# Shaping an antibody against a Deinococcus decarboxylase family protein

The target was a carboxymuconolactone decarboxylase family protein from Deinococcus, possibly just one domain of it.

Target sequence: MWESGGIRLTDRERHTIPLGMLAALGREKELGGHVRATANRGVSERDLSDVLQWVAIYAGVPAALGAFNTARRVYTEKPEG

The binder was an antibody Fv with a heavy chain (HC) and a light chain (LC), each numbered sequentially.

Starting design: VH: QVQLQQSGPELVRPGVSVKISCKGSGYTESRLQAHWVKQSHAKSLEWIGVFLPSLGLTNYNQKFKGRATMTVDKSSSTAYMELARLTSEDSAIYYCARGSSYLLFIFYMDYWGQGTSVTVSS VL: DIVLTQSPASLAVSLGQRATISCRASESLEYQGFNLLNWFQQKPGQPPKLLISADNKLQSGVPARFIGSGSGTDFSLNIHPVEEDDTAMYFCQQGLFLPYTFGGGTKLEIK

A model of the two together, with the target as the first chain:
Amino acid sequence: MWESGGIRLTDRERHTIPLGMLAALGREKELGGHVRATANRGVSERDLSDVLQWVAIYAGVPAALGAFNTARRVYTEKPEG
Amino acid sequence: QVQLQQSGPELVRPGVSVKISCKGSGYTESRLQAHWVKQSHAKSLEWIGVFLPSLGLTNYNQKFKGRATMTVDKSSSTAYMELARLTSEDSAIYYCARGSSYLLFIFYMDYWGQGTSVTVSS
Amino acid sequence: DIVLTQSPASLAVSLGQRATISCRASESLEYQGFNLLNWFQQKPGQPPKLLISADNKLQSGVPARFIGSGSGTDFSLNIHPVEEDDTAMYFCQQGLFLPYTFGGGTKLEIK
Repeated sequence: MWESGGIRLTDRERHTIPLGMLAALGREKELGGHVRATANRGVSERDLSDVLQWVAIYAGVPAALGAFNTARRVYTEKPEG
Repeated sequence: QVQLQQSGPELVRPGVSVKISCKGSGYTESRLQAHWVKQSHAKSLEWIGVFLPSLGLTNYNQKFKGRATMTVDKSSSTAYMELARLTSEDSAIYYCARGSSYLLFIFYMDYWGQGTSVTVSS
Repeated sequence: DIVLTQSPASLAVSLGQRATISCRASESLEYQGFNLLNWFQQKPGQPPKLLISADNKLQSGVPARFIGSGSGTDFSLNIHPVEEDDTAMYFCQQGLFLPYTFGGGTKLEIK
């Protein structure tokens, strides 16, 4: 459905779904960009951890490990003003 | 001090179901997993699957999918595994194991119950 | 499914000597610097006990004489010196690909 008042994804779902898909597909550069972009948009580190558990179950532990290492790298980067 | 206590031995006829319980602390915590493993004989260990209580997620070994059902009752800290349509090939010792993951998605089996013997007799 | 091939199937070792148990995986178990192979000990009448987790990490309460090594597809468990208490079945188990799988086991006896 198209606009508000119909069926829609929440903002959190609109951000966590791509994170899960990118993690499952091993798209690490794109995943890093999305992790960075979602840090302040209602997607918590807990939500990301839950997403990676889903990835491990359905796409395998390697995909989850790759995504975890990507997210850790992003979170340890010094943000620029 | 994680102690996993499994239900007692089962002697059943072919075609019925058995439901094995595994009581222990920690199944209500978001970082703990419930694993089930079958041991048919001394050299045969088979992983049945894992249940993640915090998310309600499961993964079943394809060999058991459709026959095995894993659940957790958080209020009693008890994990269950039900195996349906039993045959003599299901006679085995069934273990529950607790997994804890420092990364939340690497599933170790670091604590095990004592095992539940299931014998399927004609 | 990942096949883990253990050798030997059984091993008799004199007290105080070295026992070596091999595990070969049908696919590499190394991913981004991690080797997701575990070792279990199972004494008669008991459940399996985790001895060594991924990256050859010795579990709490396990004697230092248990040493895991190897990477990729070839792994070994070394027990030196072997003690009477080491009589058991030993299993490798891979935790990288679902479903998890176990090796066929190695029976260690003290002669």

The site ran from target D50 to N69 and was helical apart from a loop at G60. All structures and outcomes here were computed, and no experiment supports them. Each design was built on, and compared with, the best one so far, called the reference.

## Design 1

The LC mutations were E to L at position 30 and Q to D at position 32, both in CDR-L1. LC E30 had no stable contact, while LC Q32 hydrogen-bonded to target E28 and N69.

The pair was computed to be neutral and was not kept. LC L30 made no lasting contact either, and LC D32 bonded only to target N69, suggesting that the E28 bond mattered little.

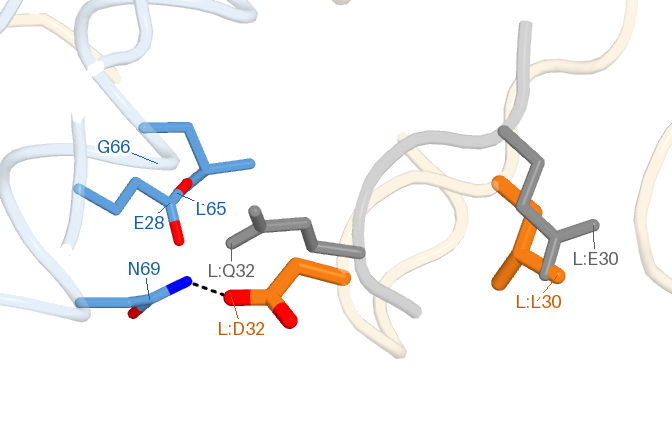
LC Q32D and E30L near target E28, L65, G66 and N69, with old side chains gray, new ones orange and target residues blue. Throughout, dashed lines are the polar contacts of just the one model drawn; the text goes by what most predictions agree on, which may be fewer bonds.

## Design 2

This design changed L to I at HC position 57 (CDR-H2) and L to F at LC position 96 (CDR-L3). The HC leucine lay against target W54 and I57, the LC leucine against target P62.

The computed result was essentially unchanged, so the reference stood. The new residues still reached target W54 and P62, respectively. The binder shifted, gaining bonds to target D50 and Q53 but losing contact around L65, and these effects may have cancelled.

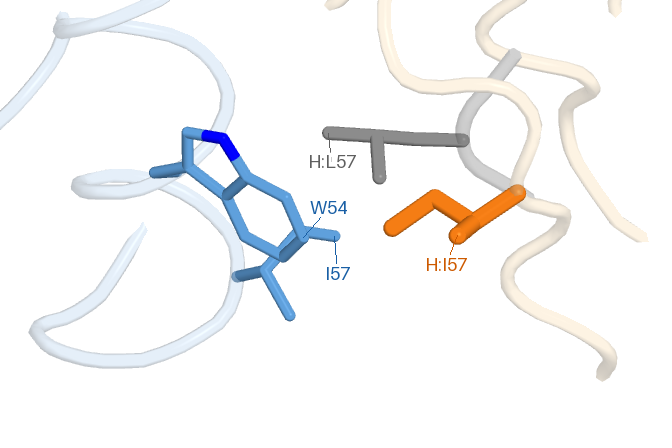
HC L57I near target W54 and I57, with the old binder overlaid on the new pose.

## Design 3

The single mutation was L to I at HC position 55, where the leucine rested on target D50 and Q53.

It was computed to be favorable and became the reference. HC I55 added target W54 to those contacts, and neighboring HC S54 gained hydrogen bonds to target D50 and Q53. The earlier branching of isoleucine probably seated CDR-H2 better, outweighing some packing lost by HC F105.

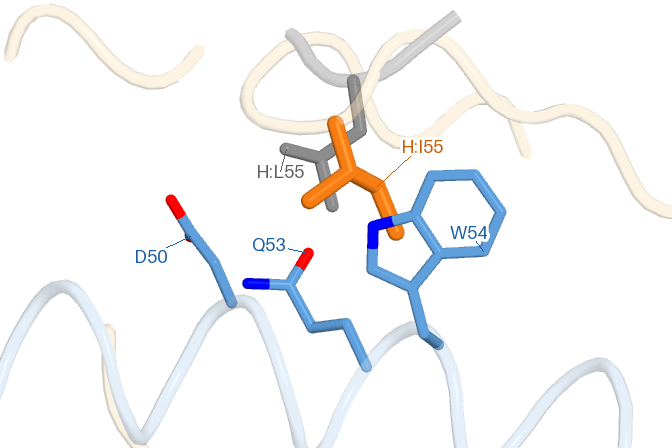
HC L55I beside target D50, Q53 and W54.

## Design 4

The mutations were F to S at HC position 105, I to D at HC position 106 and Y to F at LC position 31. In order, the old residues contacted target Q53, grazed A56 and I57, and lay against P62 and G66.

Together they were computed to be strongly unfavorable and were dropped. No reliable binding arrangement emerged. Putting polar residues into the hydrophobic tip of CDR-H3 was a plausible cause, though the lost tyrosine hydroxyl could have contributed.

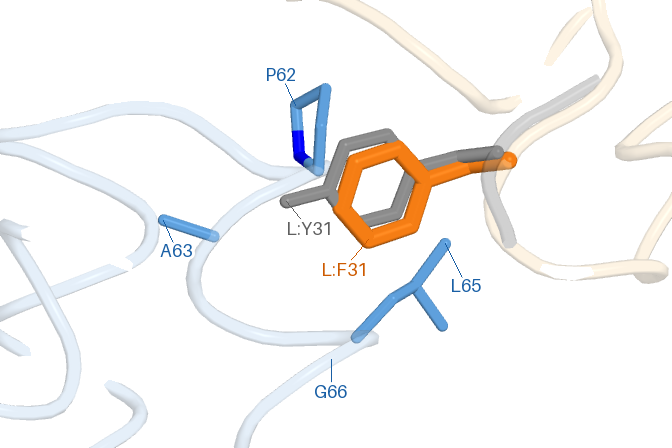
LC Y31F near target P62, A63, L65 and G66, with the variant overlaid on the earlier pose.

## Design 5

Here the HC changed E to D at position 29 and L to A at position 57, and the LC changed L to P at position 98. HC E29 brushed target R46, HC L57 contacted target W54 and Y58, and LC L98 contacted target V61.

This combination, computed to be favorable, became the reference. HC D29 had no stable partner, HC A57 retained target W54, and LC P98 met target I57. The binder moved, and HC N59 gained a hydrogen bond to the target I57 backbone. Smaller side chains may have allowed that approach, but no mutation was tested alone.

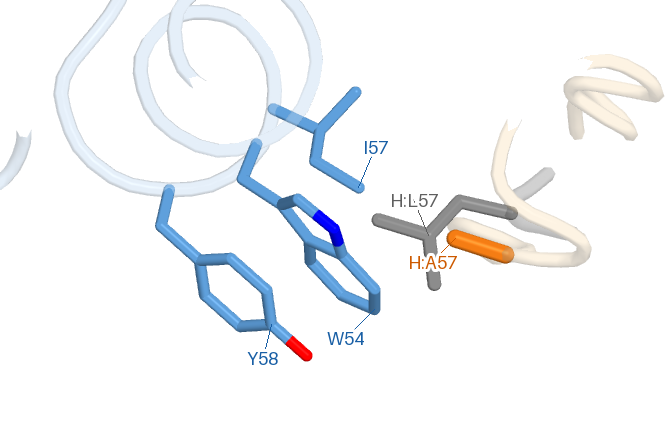
HC L57A beside target W54, I57 and Y58.

## Design 6

Next came Q to L at LC position 32, whose glutamine now only grazed target E28.

The swap was computed to be unfavorable and was discarded. LC L32 leaned on target N69, and LC L36 lost target P62. Since aspartate had been tolerated in design 1, this polar edge probably suited a polar side chain.

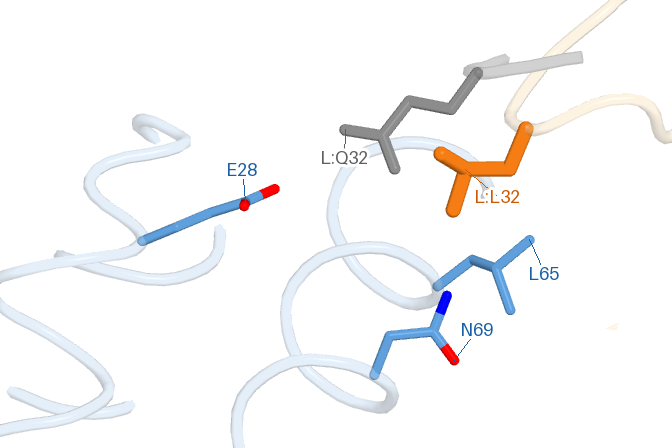
LC Q32L near target E28, L65 and N69.

## Design 7

This design combined T to E at HC position 58 with F to T at LC position 34. The threonine skimmed target I57, and the phenylalanine covered target L65.

The outcome was computed to be strongly unfavorable, leaving the reference in place. The complex could not be modelled with confidence. Removing an aromatic ring from a hydrophobic patch may have hurt, but the added charge could not be ruled out.

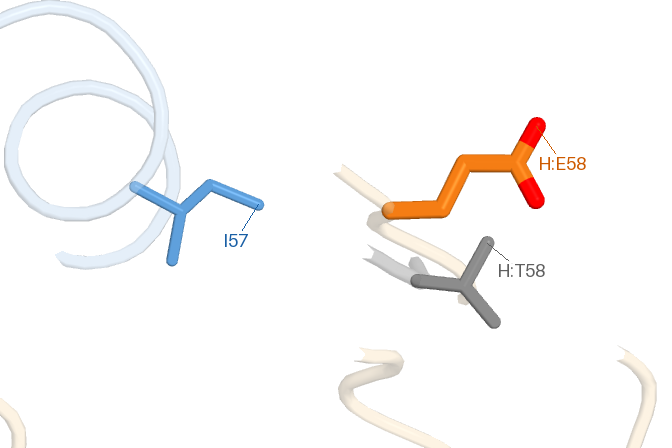
HC T58E near target I57.

## Design 8

The mutations were G to D at HC position 56, L to A at HC position 103 and F to Y at LC position 97. HC G56 had no regular partner, HC L103 contacted target F68, and LC F97 lay over target A59 and G60.

Computed to be unfavorable, the set was not retained. LC Y97 contacted target G60 and P62, while HC D56 and A103 made no stable contacts. The cost may have come from uncovering target F68 or from replacing a flexible glycine.

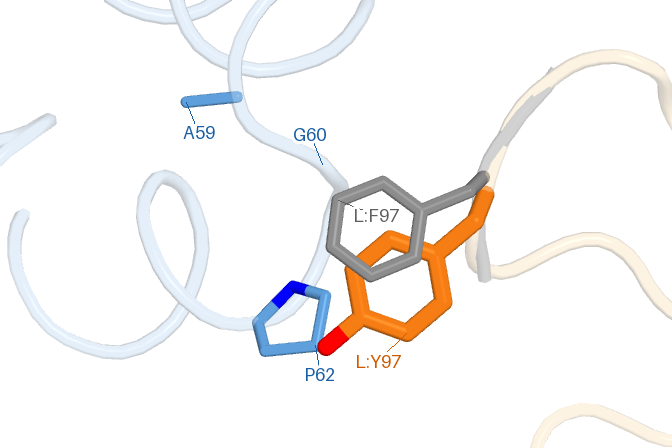
LC F97Y beside target A59, G60 and P62.

## Design 9

The HC changed I to H at position 55 and F to L at position 107. The isoleucine contacted target D50, Q53 and W54, and the phenylalanine covered target A56, I57 and V61.

These mutations were computed to be strongly unfavorable and were abandoned. No dependable pose was found. Both loops were altered at well-packed positions, so either a more polar residue or a lost ring could have been responsible.

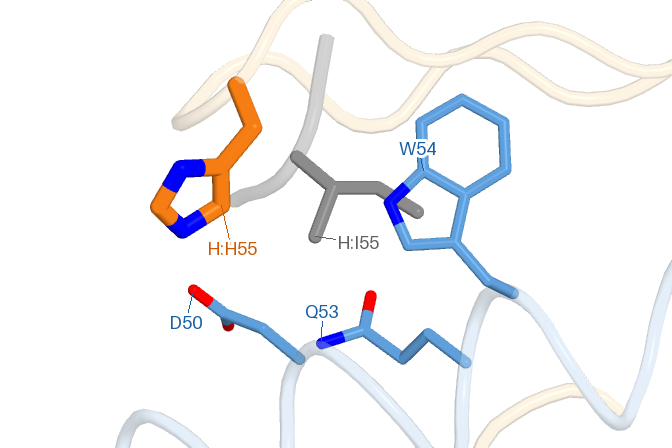
HC I55H near target D50, Q53 and W54, with the variant overlaid on the earlier pose.

## Design 10

This design joined T to E at HC position 58, F to Y at HC position 107 and F to Y at LC position 97. The old residues respectively grazed target I57, covered A56, I57 and V61, and lay over A59 and G60.

The trio was computed to be favorable and became the reference. The HC E58 backbone bonded to target Y58, HC Y107 brushed target Q53, and LC Y97 contacted target G60 and P62. HC V50 and N59 gained packing on target I57 and Y58, respectively, which may explain the improvement. The result also shifted suspicion in designs 7 and 8 toward their other mutations.

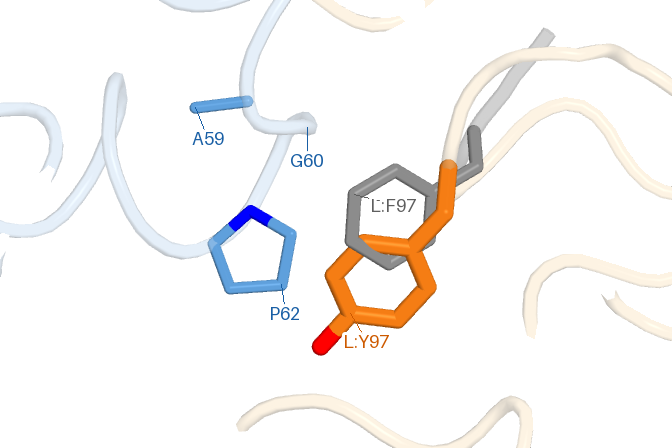
LC F97Y against target A59, G60 and P62.

## Design 11

The only mutation was N to D at HC position 59. The asparagine bonded to the target I57 backbone and nestled against I57 and Y58.

This change was computed to be strongly unfavorable and was dropped. HC D59 still touched target I57, but the bond vanished, the binder shifted, and HC E58 lost its bond too. Asparagine can donate a hydrogen bond to a backbone carbonyl whereas charged aspartate cannot, which likely explained the loss.

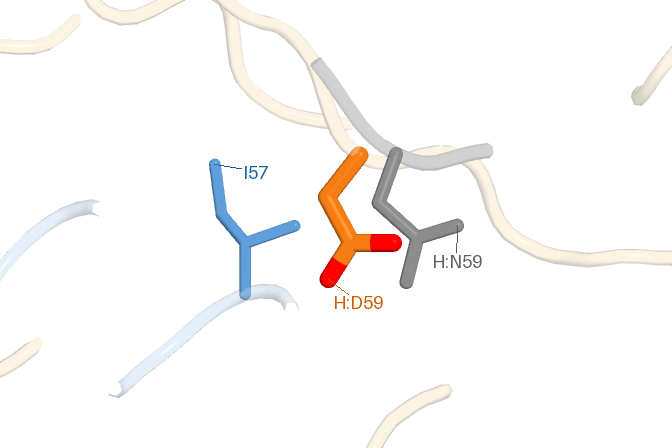
HC N59D near target I57, with the old binder overlaid on the new pose.

## Design 12

The HC mutations were L to D at position 32 (CDR-H1) and S to H at position 54. The leucine had no stable contact, and the serine only just reached target Q53.

The pair became the reference, having been computed to be favorable. HC H54 hydrogen-bonded to target Q53, HC Y107 gained target I57, and HC D32 stayed unengaged. Histidine's longer reach was the likelier explanation, although it was not isolated.

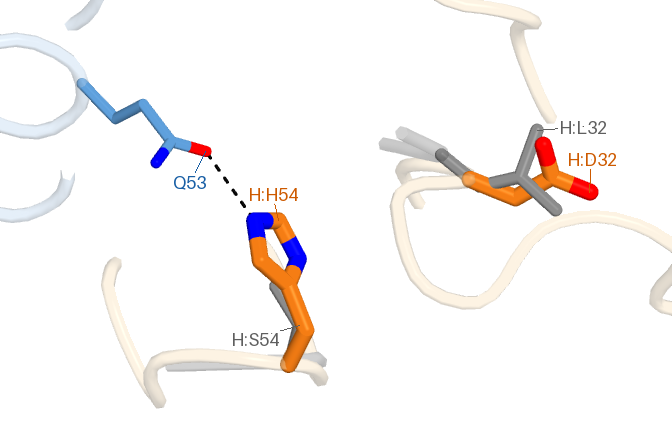
HC S54H and L32D, shown with target Q53.

## Design 13

This design changed I to K at HC position 55 and A to I at HC position 57. The isoleucine rested on target D50 and Q53, the alanine on target W54.

The changes were computed to be strongly unfavorable, and neither was kept. HC K55 formed a salt bridge with target D50 but lost Q53, while HC I57 contacted target W54 and I57. The contacts alone did not explain the decline. Lysine may have been costly to desolvate, or isoleucine, tolerated in design 2, may have crowded the newer pose.

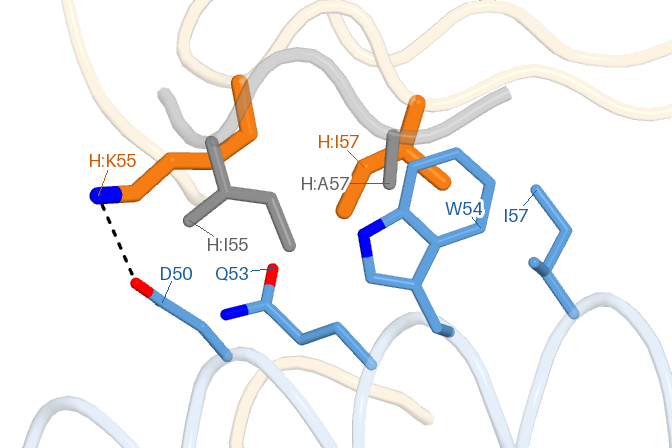
HC I55K and A57I beside target D50, Q53, W54 and I57.

## Design 14

The mutations were L to P at HC position 104, which contacted target Q53, and L to Y at LC position 36, which grazed target V61.

Computed to be favorable, this design became the reference. HC P104 brushed target L65 and F68. LC Y36, HC F105 and HC Y107 closed around target V61, and LC Y31 bonded to the target P62 backbone. Proline may have stiffened CDR-H3 while tyrosine filled space near the valine.

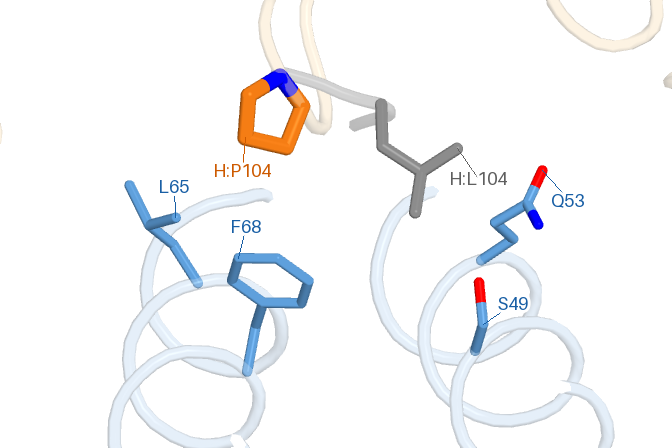
HC L104P near target S49, Q53, L65 and F68.

## Design 15

The LC changed Y to E at position 31 and Y to A at position 97. LC Y31 bonded to the target P62 backbone and covered P62 and L65, while LC Y97 spanned target A59, G60 and P62.

The pair was computed to be strongly unfavorable and was discarded. LC E31 retained only packing with target P62, and LC A97 scarcely reached target G60. The binder shifted, and HC F105 and Y107 lost target V61, suggesting that one or both LC rings had braced the wider interface.

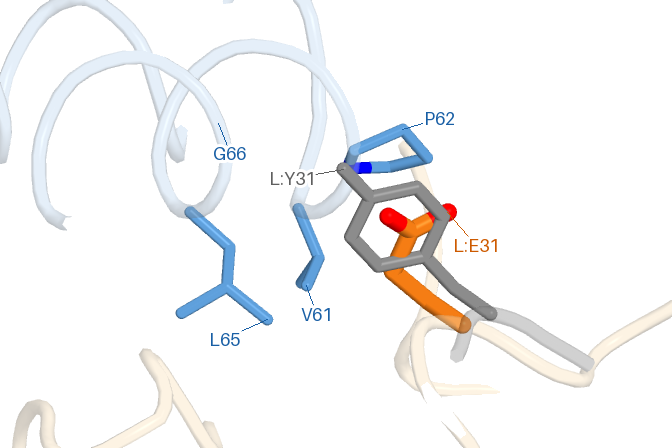
LC Y31E near target V61, P62, L65 and G66.

## What the predictions favored

Design 14 was the best overall, with a confidently modelled interface computed to be far more favorable than the starting one. It combined the mutations from designs 3, 5, 10, 12 and 14.

Final design: VH: QVQLQQSGPELVRPGVSVKISCKGSGYTDSRDQAHWVKQSHAKSLEWIGVFLPHIGAENYNQKFKGRATMTVDKSSSTAYMELARLTSEDSAIYYCARGSSYLPFIYYMDYWGQGTSVTVSS VL: DIVLTQSPASLAVSLGQRATISCRASESLEYQGFNYLNWFQQKPGQPPKLLISADNKLQSGVPARFIGSGSGTDFSLNIHPVEEDDTAMYFCQQGLYPPYTFGGGTKLEIK

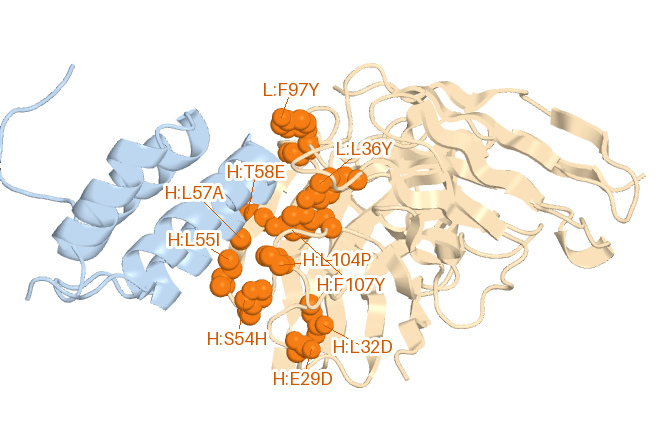
The final complex, with the target pale blue, the binder pale orange and side chains differing from the start as orange spheres.

The predictions favored aromatic cover over the target's hydrophobic surface. HC F105 spanned target L52 to F68, HC Y107 covered A56, I57 and V61, and LC Y31, Y36 and Y97 gathered around V61 and P62.

In CDR-H2, they favored isoleucine at HC 55 against target D50 and Q53, a small residue at HC 57 beside target W54, and histidine at HC 54 to bond with target Q53. The clearest single preference was for asparagine at HC 59, bonded to the target I57 backbone.

The changes to avoid were aspartate at HC 59 and leucine at LC 32. With less certainty, because the mutations came in groups, the predictions also argued against shrinking the contacting aromatics or placing polar residues at HC 55 or the CDR-H3 tip, even when one offered a salt bridge.